The target is a DUF3227 domain-containing protein from Candidatus Bathyarchaeota archaeon.

Target sequence: MKNKEFDEILLQVIEQSFAQIGRSMGKVVYHYLERDFSVSRKRIPMNTRTFSACLKAIFGEGTQVLIEMLIVEKLYAEIDTRLQTREDYNFSDYVKKARKIYITKK

Starting nanobody, numbered sequentially: EVQLVESGGGLVQPGGSLRLSCTASGMIFDVLLMGWYRQAPGNQRELAATIMGNGYTAYADSVKGRFTISRDKNTVYLQMNSLKPEDTAVYYCHLLQPDDDLPLFNYWGQGTQVTVSS

The two are predicted to dock like this:
């Protein structure tokens, strides 16, 4: 269904974003996410705040935001939607908005 | 292990320019990030600029338009233009990579002082 399709898109976008940074990036992040936060890769779409906390723990806040915005930019491009950045939005806010937009498309 | 050697710091008047460089040597695998952090007296170390392994760059809001990060293999540069007194800090080179397995390591340079004063 569209909700499950969106989850798959988000996971693909995260993988592509990590591959752009380095070929080991995904392997490293998924390892620490599961080990330290008990979230498997497939559960990221329902655990975006925890995913964000994991990135912060690994990379620090400034770099975390950079990685998250790379993901967000790719996500919005993938669902064919113009990204409008907002200072009050965190990663989970962008994902939630993108999901709503995707699900309500024809 | 990885060693980071910085250079290019110094004393400059407001409005001036400096170019920092940092060369990484040792066991270089799959560099995820290189970058520059800075720490002014009494403050926490903060990100100034970073460049990812694929060449994407990001900047702190306080330096956007004035600082430019670039990378050539294992050397990272920070061009700092239109310097202000509030840019005064110790600047640290940073490199993030996994070891040859999974452990992720942050490497830091010794720091180079940048002082912007009339």

All structures and binding effects described here come from computation, and none has been measured experimentally.

## Mutant 1: N54G and P98V

With N54G in CDR2 and P98V in CDR3, predicted binding is greatly improved. N54 hydrogen bonds to the backbone of target Q20 and packs against Q20 and I21, whereas G54 makes a backbone hydrogen bond to target I21. Position 98 touches target V28 as either proline or valine. Both swaps allow more backbone freedom, which may help the loops settle, but their effects cannot be separated. This mutant becomes the baseline.

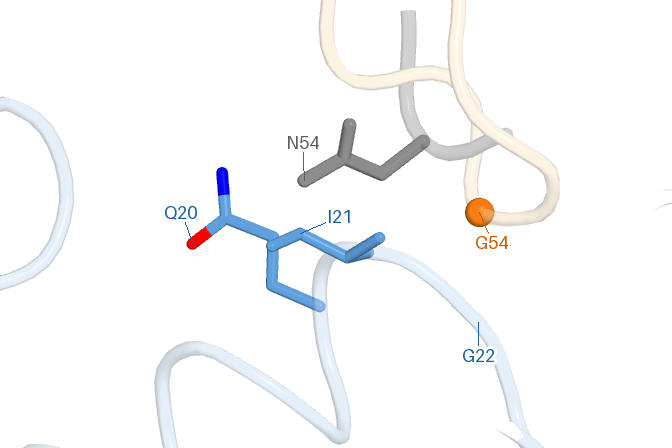
N54G beside target Q20, I21 and G22, with the old side chain gray, the new one orange and target residues blue. These views use one predicted model apiece and draw its polar contacts as dashes; the text follows the consensus of the predictions, so the two can differ.

## Mutant 2: G53Y and L102H

Combining G53Y in CDR2 with L102H in CDR3 is expected to give a much weaker binder. Y53 rests against target G22 but lacks the glycine's backbone hydrogen bond to target I21. L102 packs on target K27, V28 and H31 and hydrogen bonds through its backbone to target Y32; the more polar histidine holds no lasting contact. Either loss could matter, and the baseline stays.

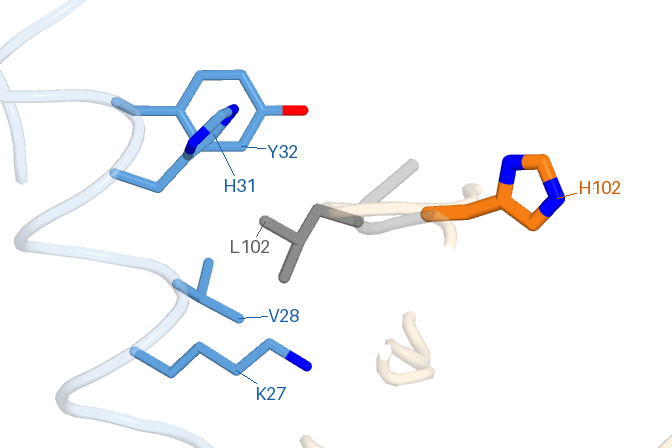
L102H with target K27, V28, H31 and Y32.

## Mutant 3: L33F and A58Y

Predicted binding is reduced by L33F in CDR1 together with A58Y in CDR2. F33 extends the leucine's contact with target F59 to I21, T63 and I67, while Y58 meets target L66 just as alanine does. Nearby, binder L32, L47 and M52 lose contact with target S24, G62 and I67, respectively. The rings may displace their neighbors, and neither is kept.

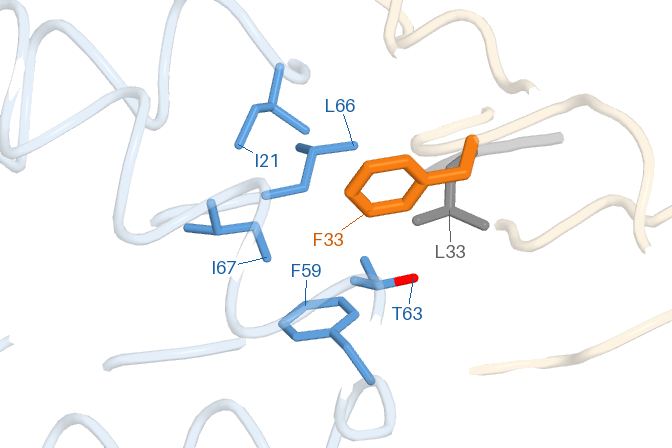
L33F with target I21, F59, T63, L66 and I67.

## Mutant 4: L32I and Y56F

The mutant carrying L32I in CDR1 and Y56F in CDR2 is expected to be a weaker binder. Position 32 shifts from target S24 to F59. F56 retains the tyrosine's contact with target L70 and adds Q20 and I21, but binder G54 loses its backbone hydrogen bond to target I21. The added packing may not make up for an altered loop position. Both swaps are dropped.

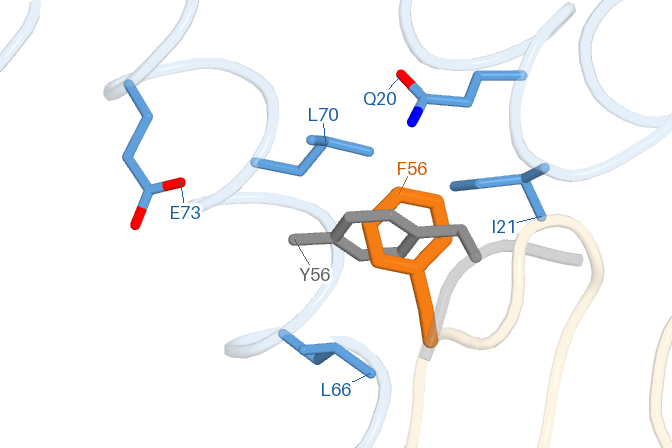
Y56F with target Q20, I21, L66, L70 and E73.

## Mutant 5: L32V and Y56F

When Y56F is paired with L32V, predicted binding is sharply reduced. V32 gives up the leucine's contact with target S24 and only grazes F59, while F56 lies against target L70 and now I21. Mutants 4 and 5 differ only at position 32, so the larger decline suggests that valine's shorter reach serves less well than isoleucine's. The baseline stands.

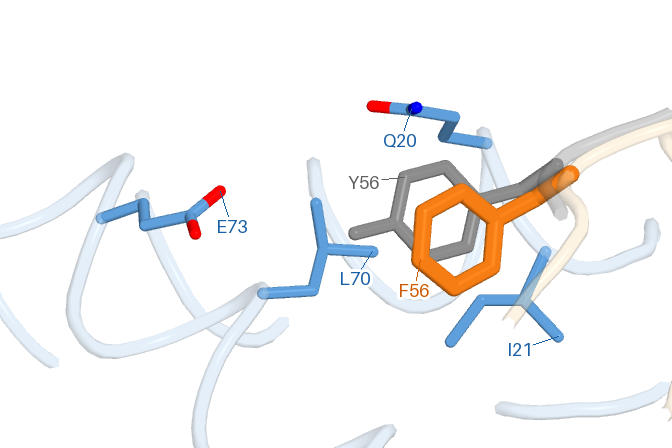
Y56F with target Q20, I21, L70 and E73.

## Mutant 6: G55L and L96F

G55L in CDR2 and L96F in CDR3 together yield what is expected to be a far weaker binder. Position 55 has no persistent target contact before or after, and F96 adds target I58 to the leucine's contact with F59. These contacts do not explain the decline, although replacing a loop glycine could strain the backbone. Neither swap is retained.

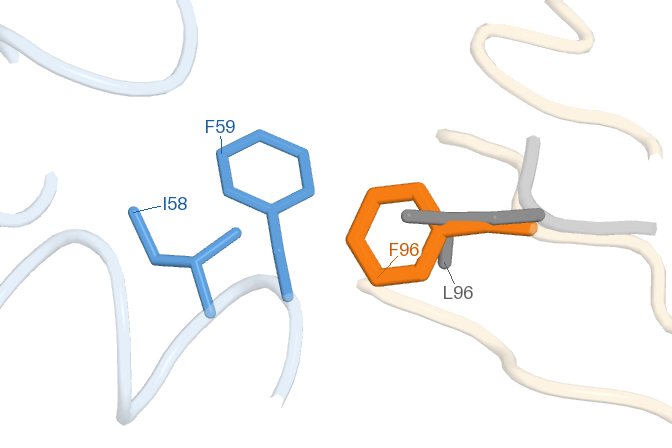
L96F with target I58 and F59.

## Mutant 7: P103I

Predicted binding is improved by the single CDR3 swap P103I. Proline and isoleucine both merely brush target Y32. Elsewhere, binder L47 gains contact with target T63 and binder L102 loses contact with target V28. Direct contacts offer little explanation; releasing the proline's constraint may let the loop sit more comfortably. P103I joins the baseline.

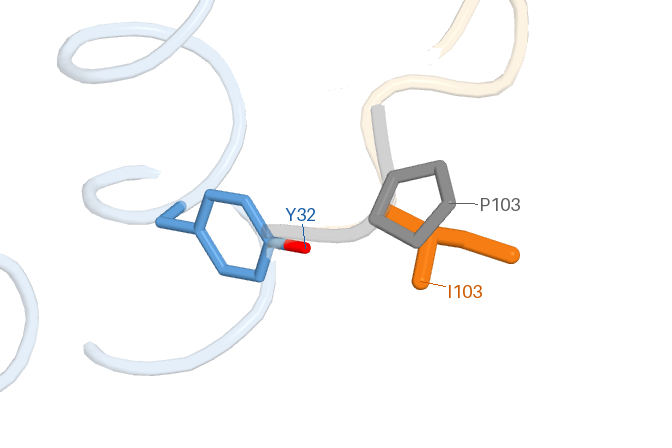
P103I beside target Y32.

## Mutant 8: L33N and M52L

Introducing L33N in CDR1 and M52L in CDR2 is expected to make a stronger binder. N33 trades the leucine's packing on target F59 for glancing contact with F59 and T63. L52 keeps the methionine's contacts with target I21 and I67 and adds T63 and L66, a largely nonpolar patch suited to leucine. Binder T50 now hydrogen bonds to target T63, and binder L32 moves from target S24 and V28 to F59. The gain may come from this joint repacking, and both swaps carry forward.

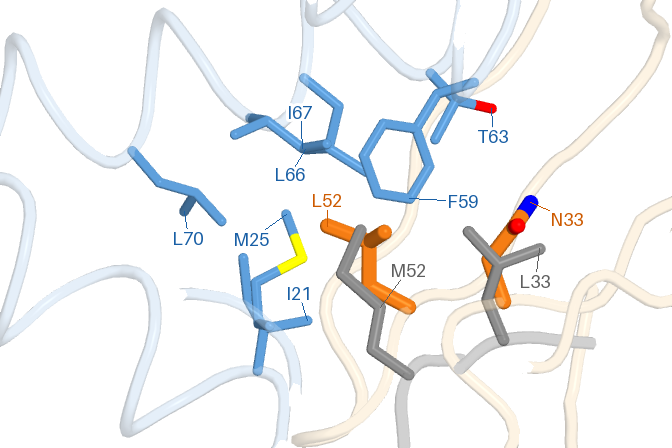
M52L and L33N with target I21, M25, F59, T63, L66 and I67.

## Mutant 9: D30S and L32I

With the CDR1 swaps D30S and L32I, predicted binding is greatly reduced. D30 hydrogen bonds to both the backbone and side chain of target S24, which the shorter, uncharged serine hardly reaches. I32 preserves the leucine's contact with target F59, but the bond between binder T50 and target T63 disappears. Losing these polar anchors is a plausible cause. The baseline is retained.

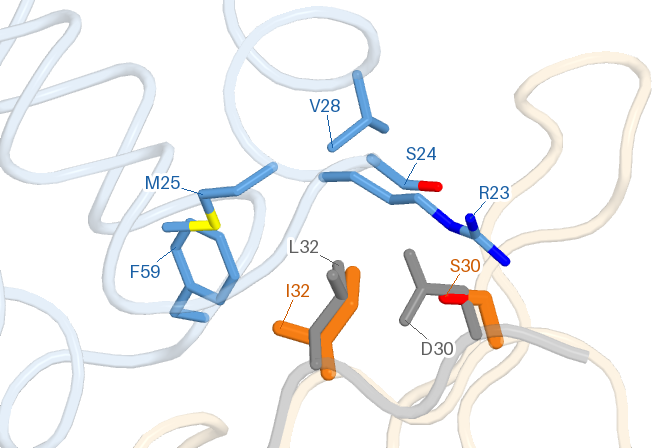
L32I and D30S with target R23, S24, M25, V28 and F59.

## Mutant 10: T50L and L102R

A much weaker binder is expected from T50L in CDR2 plus L102R. L50 touches target T63 and L66 but has no hydroxyl for the threonine's hydrogen bond. Binder L52 also loses target T63, L66 and I67, perhaps through crowding. R102 keeps the backbone bond to target Y32 and contact with K27, but loses V28 and H31, and its positive charge may sit poorly beside the lysine. Both swaps are discarded.

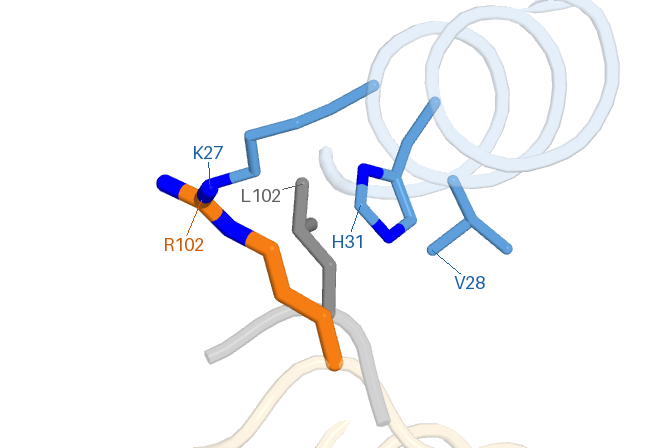
L102R with target K27, V28 and H31.

## Mutant 11: A58T and L102F

Predicted binding is reduced for the pair A58T and L102F. T58 touches target L66, as alanine does. F102 lies on target S24 and K27, abandoning the leucine's contacts with V28 and H31 and its backbone bond to Y32. This suggests that a hydrophobic side chain here also needs the right shape, though A58T may contribute. The baseline does not change.

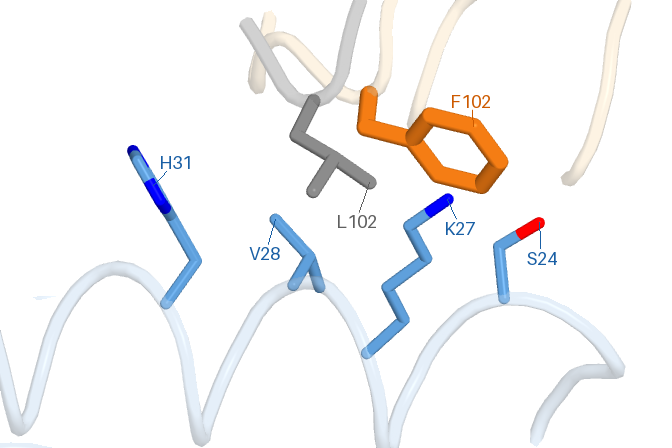
L102F with target S24, K27, V28 and H31.

## Mutant 12: L32G and V98F

The L32G and V98F mutant is expected to be a far weaker binder. Glycine removes the leucine's packing on target F59 and only skims M25. F98 adds target S24 to the valine's contact with V28, while hydrogen bonds from binder D30 to target S24 and binder T50 to target T63 are lost. A gap at position 32, excess bulk at 98, or both may be responsible. Neither swap is kept.

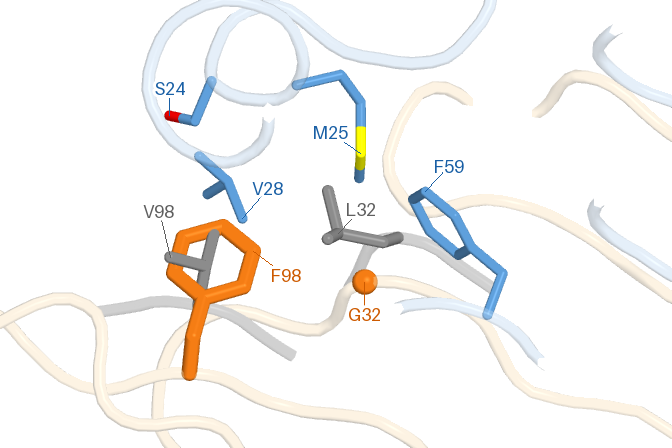
V98F and L32G with target S24, M25, V28 and F59.

## Mutant 13: N33D and G53K

N33D and G53K together leave predicted binding greatly reduced. Position 33 remains in faint contact with target F59 and T63, and the light touch of position 53 moves from target Q20 and I21 to I21 and G22. The contacts do not account for so large an effect. Placing charges near nonpolar surface, or losing the glycine's flexibility, could be costly. The baseline stays.

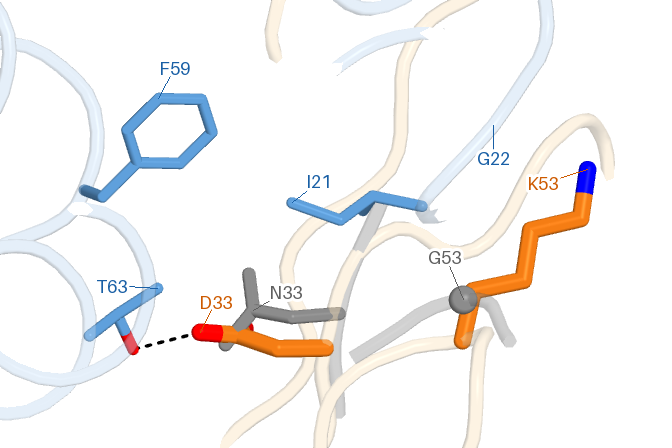
G53K and N33D with target I21, G22, F59 and T63.

## Mutant 14: L52F and Y56L

Predicted binding is essentially unchanged by the CDR2 swaps L52F and Y56L. F52 keeps target I21, T63 and I67 but loses L66, while L56 keeps target Q20 and I21 but loses L66 and L70. Binder D30 gains a salt bridge to target R23, and binder Y37 replaces T50 as the hydrogen-bond partner of target T63. These gains may offset the lost packing. The baseline remains in place.

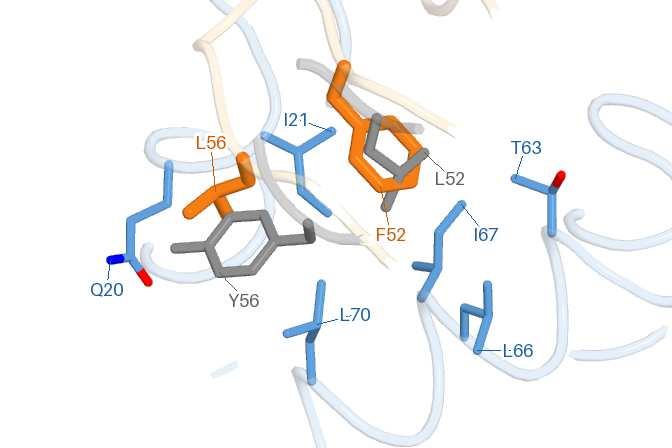
L52F and Y56L with target Q20, I21, T63, L66, I67 and L70.

## Mutant 15: N33T and T50K

Pairing N33T with T50K is expected to produce a weaker binder. T33 packs on target F59, which asparagine only brushes. K50 still touches target T63 but loses the threonine's hydrogen bond, and binder L96 and L104 lose target I58 and V28, respectively. A long, charged side chain may fit poorly at position 50, though its effect is not isolated. Both swaps are dropped.

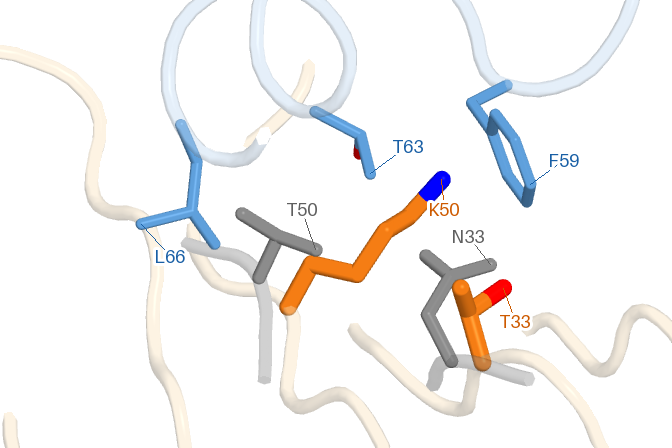
T50K and N33T with target F59, T63 and L66.

## Mutant 16: L32N

With L32N alone, predicted binding is sharply reduced. Leucine packs on target F59, whereas the similarly sized but polar asparagine makes no stable contact. Hydrogen bonds from binder D30 to target S24 and binder T50 to target T63 are also lost. Leucine therefore appears both to cover nonpolar surface and to help position its neighbors. The swap is not kept.

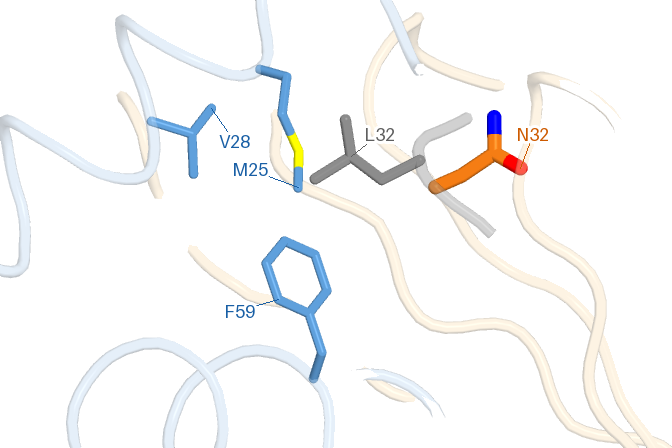
L32N with target M25, V28 and F59.

## The final design

Mutant 8 is the best overall, carrying L33N, M52L, N54G, P98V and P103I. Its interface is modelled with confidence, and it is expected to be a much stronger binder than the starting nanobody.

Final sequence: EVQLVESGGGLVQPGGSLRLSCTASGMIFDVLNMGWYRQAPGNQRELAATILGGGYTAYADSVKGRFTISRDKNTVYLQMNSLKPEDTAVYYCHLLQVDDDLILFNYWGQGTQVTVSS

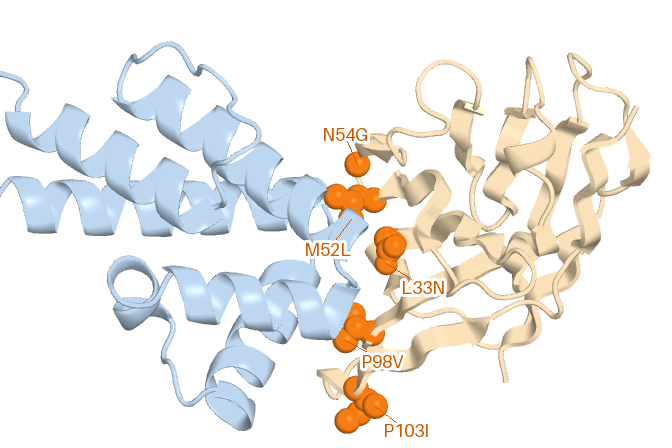
The final complex, with the target pale blue, the binder pale orange and side chains that differ from the start shown as orange spheres.

## What the target wants

The predictions favor nonpolar side chains, mostly of medium size, against the target's helices. Binder L32 and L96 cover target F59, and L52 sits among target I21, T63, L66 and I67. Binder Y56 reaches target Q20, I21, L66 and L70, with A58 also on L66. In CDR3, V98, L102 and L104 gather around target V28, and L102 extends to target K27, H31 and Y32. Polar anchors complete the interface: binder D30 at target S24, and a hydroxyl partner, here binder T50, at target T63.

The favored design also has a neutral asparagine at binder position 33, glycines at 53 through 55, and no proline at 98 or 103. The predictions argue against replacing L32 or L102, adding charge at 33, 50 or 53, and introducing aromatic rings merely to gain contact, although the pairing of F52 with L56 is tolerated. Most of these preferences are inferred from paired swaps; only the benefit of P103I and the cost of L32N are seen directly in single mutants.